Student: The target is a phage-related protein with this sequence: MRGNEKPIRWVGSALDDLRDLPGDAQTDLGYQLDRVQQGLDPDDWKAMKEVGAGCREIRVRTPDGAFRTFYVARFGEVVYVLHCFQKKTQKTSKSDIDLGRRRYKAADAHAKEK

The starting nanobody is: EVQLVESGGGLVQPGGSLRLSCAASEFTFIIFGMSWVRQAPGKGLEWVATIRAFRNKTDYVDSVKGRFTISRDNAKKSLYLQMNSLRAEDTAVYYCAAGVFSLTVGTTEFDYRGQGTLVTVSS

Here is the predicted structure of the unmutated complex.
């Protein structure tokens, strides 16, 4: 049996990305991803077309800083989590964007093979 | 590094009760969906119960509904299984299992699993 929630697929090392963040960031991002699994929008998000069509950036802030998760859920019955990171500047770093793009392509390919 | 340690197993007469505990260490417990699974002598793994991350929604295999209660205490990083009205067929090694955010209800595939605690229900 399965619940009514969409399962999460962690693309590449995205779970390690999440687990490397401070505990309160893991909790806050996790709560938002739980909402996405239920088919709801995150409380605070931004479209990330530079990563790929349908990619969104979950946005949370804790005493430790600003934290982000790239995800895409439009490929089907799965929430693909692409990257979790701390935003260190006003602009998202090129390396975070590039990682998101690579993992977006992997998620797209995986979804098409189903 | 996730570690799960079960305790509370033992020998109990039919109709009796036991409370199993699972202590989690070294991780952010609240983000994990948690399950109990069991393995009876000579049989494969059977899913018993699941409690979700965040929402505390629970589900049970039909054979234990009304007798077993899964619960969690996020502050203590602990998972529990209250087992009442125990029967001989409940004899098994019980495992605590975890998956990030949710486990599929009924699954015996997990990101993490403990070493198990033996429950023997016998006269």

Tutor: Nothing here is measured; all structures and effects on binding are computed predictions.

Student: Is binding gained or reduced with F54Q?

Tutor: Reduced, by prediction. The binder's Phe54, in CDR2, lies against the target's helix at Gly30, Tyr31 and Asp34. With glutamine there is no reliable pose, perhaps because a flexible polar chain covers that surface poorly. The start remains the incumbent.

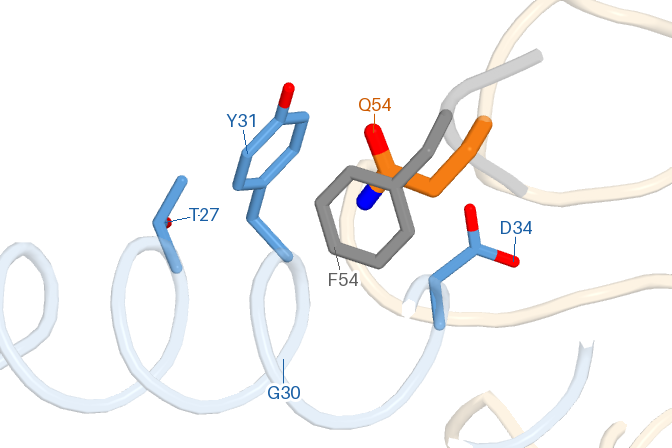
F54Q, with the old side chain gray, the new one orange, and target Thr27, Gly30, Tyr31 and Asp34 blue. These views use one predicted model apiece and draw its polar contacts as dashes; the text counts only contacts that most of the models share.

Student: Rate F32K as positive, negative, or null for affinity.

Tutor: Negative, the prediction says. The binder's Phe32, in CDR1, only grazes target Arg19, yet the lysine candidate cannot be placed confidently. A positive charge near arginine may be unwelcome, but that faint contact explains little.

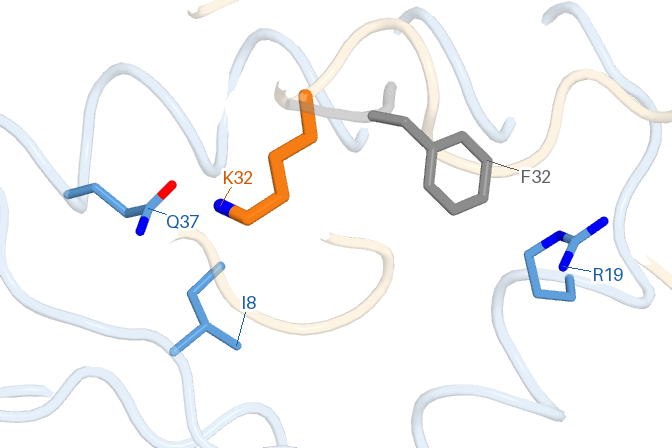
F32K laid onto the earlier design's pose, with target Ile8, Arg19 and Gln37.

Student: Good or bad for binding: F54N?

Tutor: Bad, as modelled. Like glutamine, asparagine leaves the pose uncertain. Its small amide probably cannot replace a ring lying over target Gly30, where the absence of a side chain exposes the helix backbone.

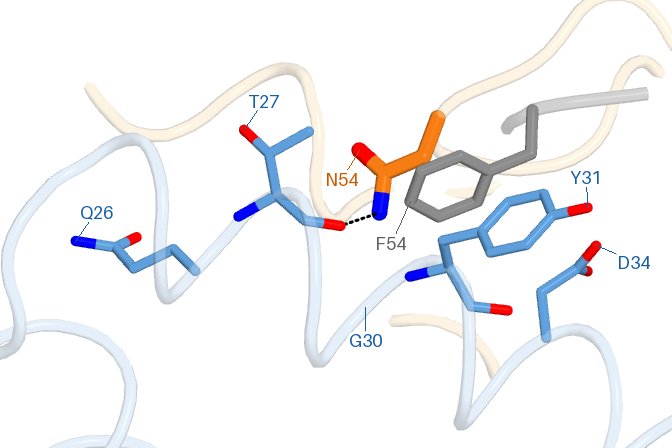
F54N beside target Gln26, Thr27, Gly30, Tyr31 and Asp34.

Student: Is the candidate with F54Q and R55K predicted to strengthen or weaken binding?

Tutor: Predicted to weaken it. The binder's Arg55, also in CDR2, forms salt bridges with target Glu5 and Asp34 and rests against Gln38. No dependable pose emerges after the replacements. Since F54Q hurts alone, lysine's own effect is unknown.

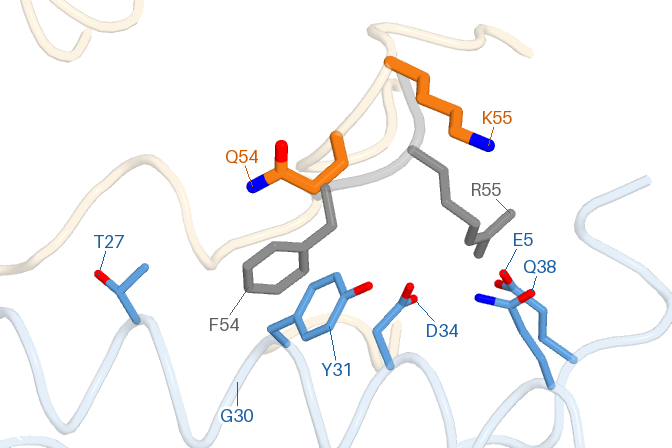
F54Q and R55K with target Glu5, Gly30, Tyr31, Asp34 and Gln38.

Student: Would you expect I31Y to loosen this binder's hold on the target?

Tutor: Yes, it is expected to loosen. The binder's Ile31, in CDR1, brushes target Leu18, Arg19, Gln26 and Thr27. Tyrosine may be too bulky there, though there is no trustworthy pose to check.

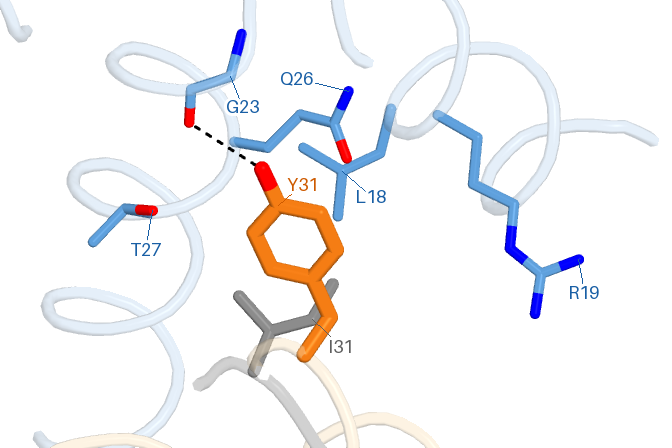
I31Y among target Leu18, Arg19, Gly23, Gln26 and Thr27.

Student: Is binding gained or reduced with V105R?

Tutor: Neither; predicted binding is about the same. The binder's Val105, in CDR3, touches target Arg2, whereas arginine finds no lasting partner. Elsewhere, binder Glu26 gains a salt bridge to target Arg19, possibly offsetting the loss. The incumbent stays.

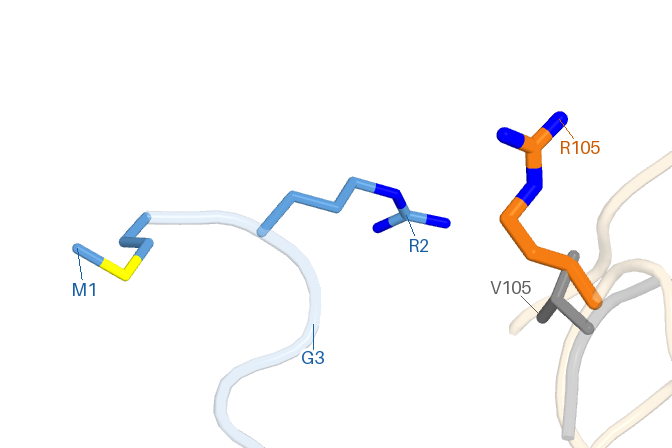
V105R near target Met1, Arg2 and Gly3.

Student: How would you rate R55Y for affinity: positive, negative, or null?

Tutor: Most likely negative, as computed. Tyrosine lacks the charge that pairs binder Arg55 with target Glu5 and Asp34, which may be why this candidate has no convincing placement.

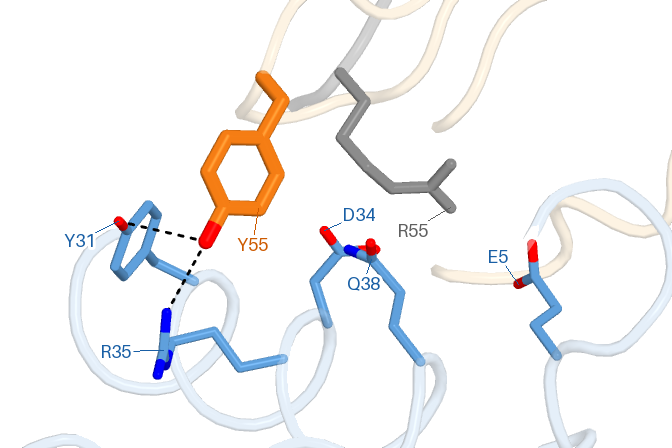
R55Y with target Glu5, Tyr31, Asp34, Arg35 and Gln38.

Student: Is V100G good or bad for binding?

Tutor: Good, by prediction, and this candidate becomes the incumbent. The binder's Val100, in CDR3, presses against target Trp10 and Leu15, while glycine merely skims Ile8. Binder Asp111 now meets target Leu15, and binder Phe101 leaves target Leu33. The contacts alone don't explain the gain; glycine may let the loop settle more comfortably.

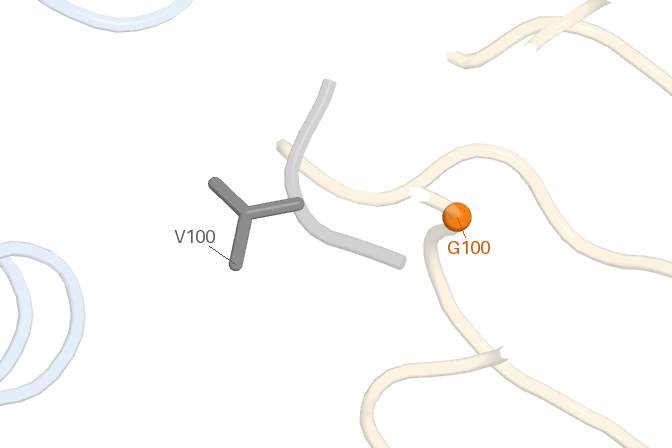
V100G, with the old binder laid onto the new pose.

Student: Is F101Y predicted to strengthen or weaken binding?

Tutor: Neither; predicted binding stays about level. The binder's Phe101, in CDR3, contacts target Ile8 and Trp10, with a hydrogen bond between its backbone and Ile8's. Tyrosine only grazes target Pro7, the pose shifts, and binder Ile31 loses target Gln26. Why those losses cost so little is unclear. The replacement is not kept.

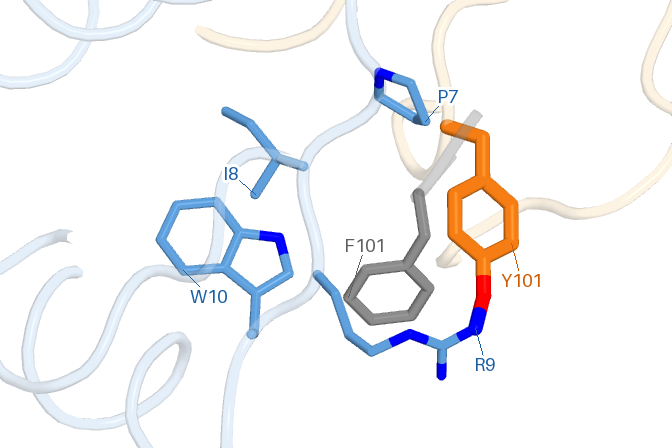
F101Y beside target Pro7, Ile8, Arg9 and Trp10.

Student: Would you expect T28N with F101V to loosen the hold?

Tutor: No, the predicted hold tightens greatly, and both carry forward. In CDR1, binder Thr28 hydrogen-bonds to target Gln26; asparagine rests on Gln26 and hydrogen-bonds to Thr27 and the Gly23 backbone. Binder Val101 gives up the backbone bond to target Ile8 but nestles among Ile8, Trp10, Gly30 and Leu33. Binder Ile31 also reaches target Thr27, and binder Ser102 gains a backbone hydrogen bond to target Gln37. Compact valine may fit better between strand and helix, but neither replacement can take the credit alone.

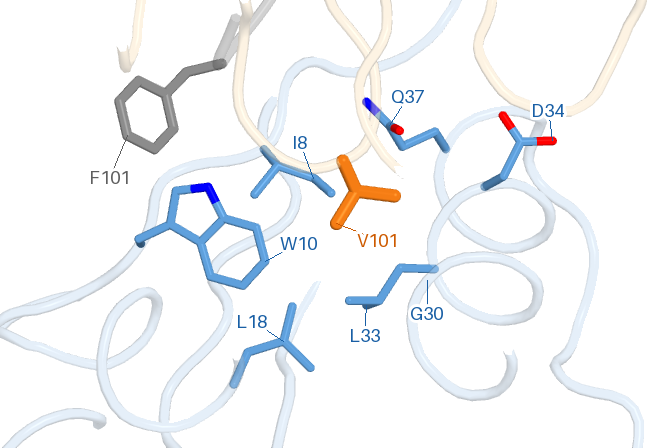
F101V, with the old binder laid onto the new pose, among target Ile8, Trp10, Gly30, Leu33 and Gln37.

Student: On this incumbent, is binding gained or reduced with R55Y?

Tutor: Sharply reduced, as modelled. Tyrosine leans on target Tyr31 and hydrogen-bonds to it, but arginine's salt bridges to target Glu5 and Asp34 disappear. The new contacts seem a poor exchange for charge pairing.

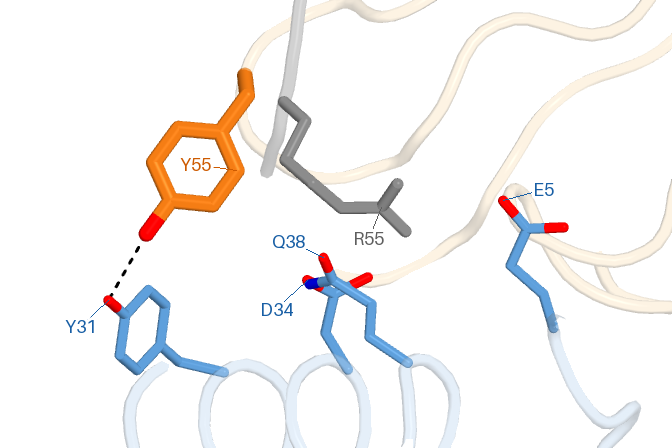
R55Y near target Glu5, Tyr31, Asp34 and Gln38.

Student: Rate R55N as positive, negative, or null for affinity.

Tutor: Negative, by prediction. Short, neutral asparagine just brushes target Gln38 and bridges to neither acid, so the incumbent keeps Arg55.

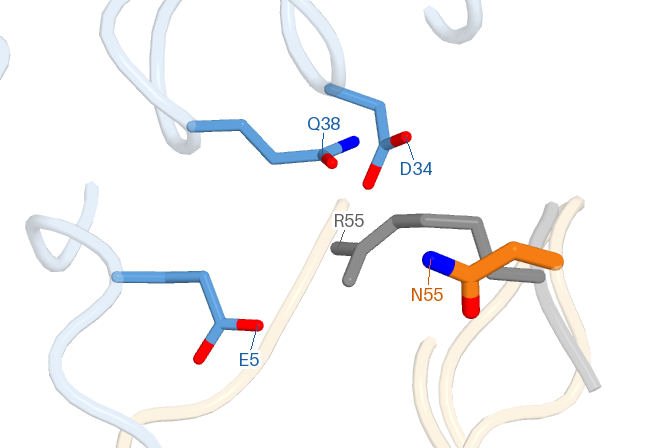
R55N with target Glu5, Asp34 and Gln38.

Student: Good or bad for binding: L103G?

Tutor: Good, as computed, giving a new incumbent. The binder's Leu103, in CDR3, has no stable target contact, and glycine scarcely reaches target Gln37. The gains lie elsewhere: binder Val101 makes a backbone hydrogen bond to target Gln37, and binder Asp111 hydrogen-bonds to target Trp10. Glycine's backbone freedom may help other loop residues align.

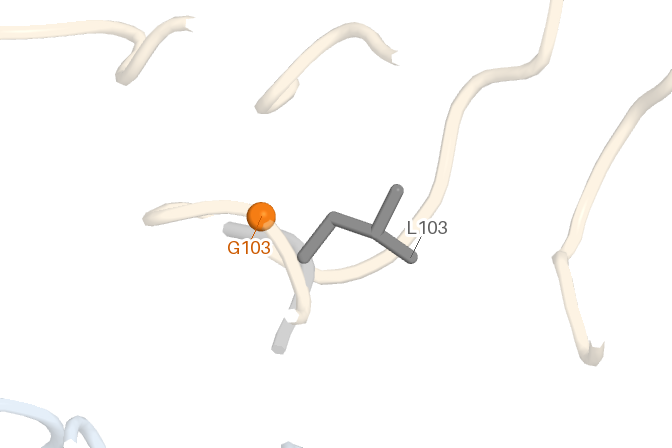
L103G, with no target residue close enough to draw.

Student: Are N28T and V101F together predicted to strengthen or weaken binding?

Tutor: Predicted to weaken it greatly. Threonine bonds to target Gln26 but lacks asparagine's bonds to Gly23 and Thr27. Phenylalanine retains only target Trp10 from valine's partners. Hydrogen bonds from binder Ser102 to target Gln37 and binder Asp111 to target Trp10 also go. This reversal supports the pair's value without separating its members.

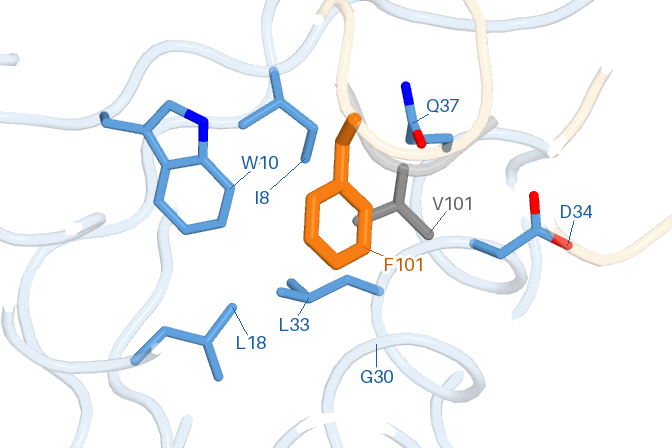
V101F among target Ile8, Trp10, Gly30, Leu33, Asp34 and Gln37.

Student: Would you expect F54Y with G100V to loosen the hold?

Tutor: Yes, the modelled hold loosens. Tyrosine keeps the ring's contacts and adds hydrogen bonds to the target backbone at Thr27 and Tyr31. Valine sits against target Ile8 and Trp10, where glycine makes little contact. However, binder Ile31 loses target Gln26 and Thr27, and binder Val101 loses its bond to target Gln37. The earlier V100G result casts suspicion on valine, but tyrosine's own effect is unresolved.

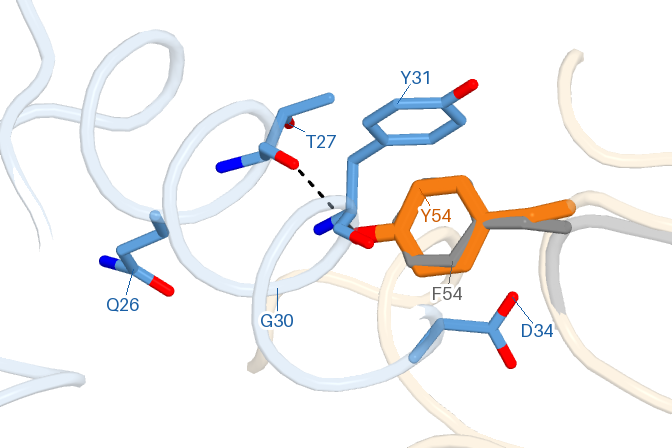
F54Y beside target Gln26, Thr27, Gly30, Tyr31 and Asp34.

Student: Is binding gained or reduced with R55N, now that the incumbent carries Gly103?

Tutor: Greatly reduced, by prediction. Asparagine holds none of arginine's target partners, and binder Ile31 slips off target Gln26. Binder Arg52 picks up a salt bridge to target Asp34, apparently too little to compensate.

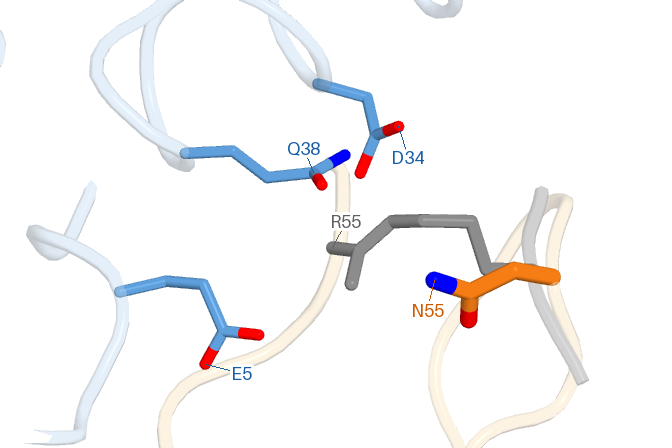
R55N near target Glu5, Asp34 and Gln38.

Student: Positive, negative, or null for affinity: R52Y?

Tutor: Strongly negative, as computed. The binder's Arg52, in CDR2, forms a salt bridge with target Glu5, while tyrosine offers it only a hydrogen bond. Again, charge seems to matter.

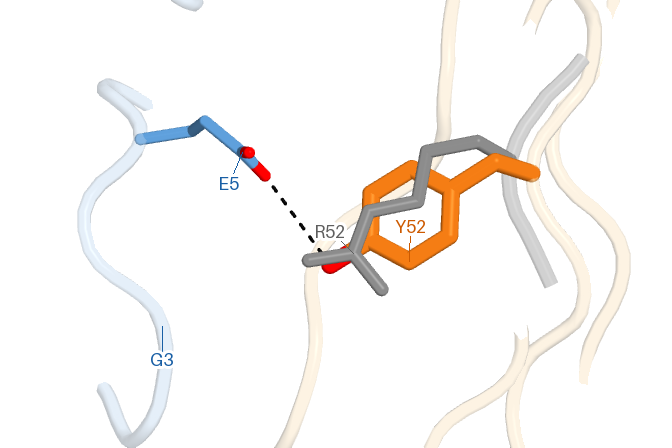
R52Y beside target Gly3 and Glu5.

Student: Which candidate ranks highest overall?

Tutor: The one carrying T28N, V100G, F101V and L103G, predicted to bind far better than the start: EVQLVESGGGLVQPGGSLRLSCAASEFNFIIFGMSWVRQAPGKGLEWVATIRAFRNKTDYVDSVKGRFTISRDNAKKSLYLQMNSLRAEDTAVYYCAAGGVSGTVGTTEFDYRGQGTLVTVSS

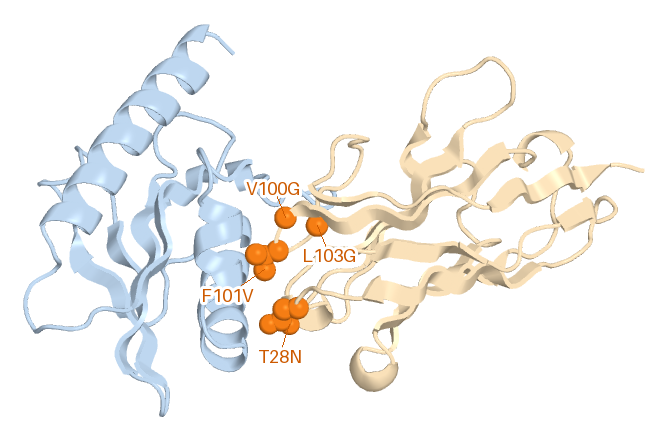
The whole final complex, with the target pale blue, the binder pale orange, and side chains that differ from the start as orange spheres.

Student: What does this target want from a binder?

Tutor: In CDR2, the predictions favor positive charge and an aromatic ring: binder Arg52 and Arg55 at target Glu5, with Arg55 also reaching target Asp34, and binder Phe54 over target Gly30 and Tyr31.

As a pair, they favor a hydrogen-bonding Asn28 on the binder, facing target Gly23 and Thr27, and a compact, hydrophobic Val101 among target Ile8, Trp10, Gly30 and Leu33. They also favor glycine at binder positions 100 and 103, which may help CDR3 meet target Gln37 and Trp10.

They argue against tyrosine for either CDR2 arginine, asparagine at binder position 55, amides at 54, tyrosine at 31 and lysine at 32. Adding bulk simply to make more contacts also looks risky, since a gain at one residue can come with losses elsewhere.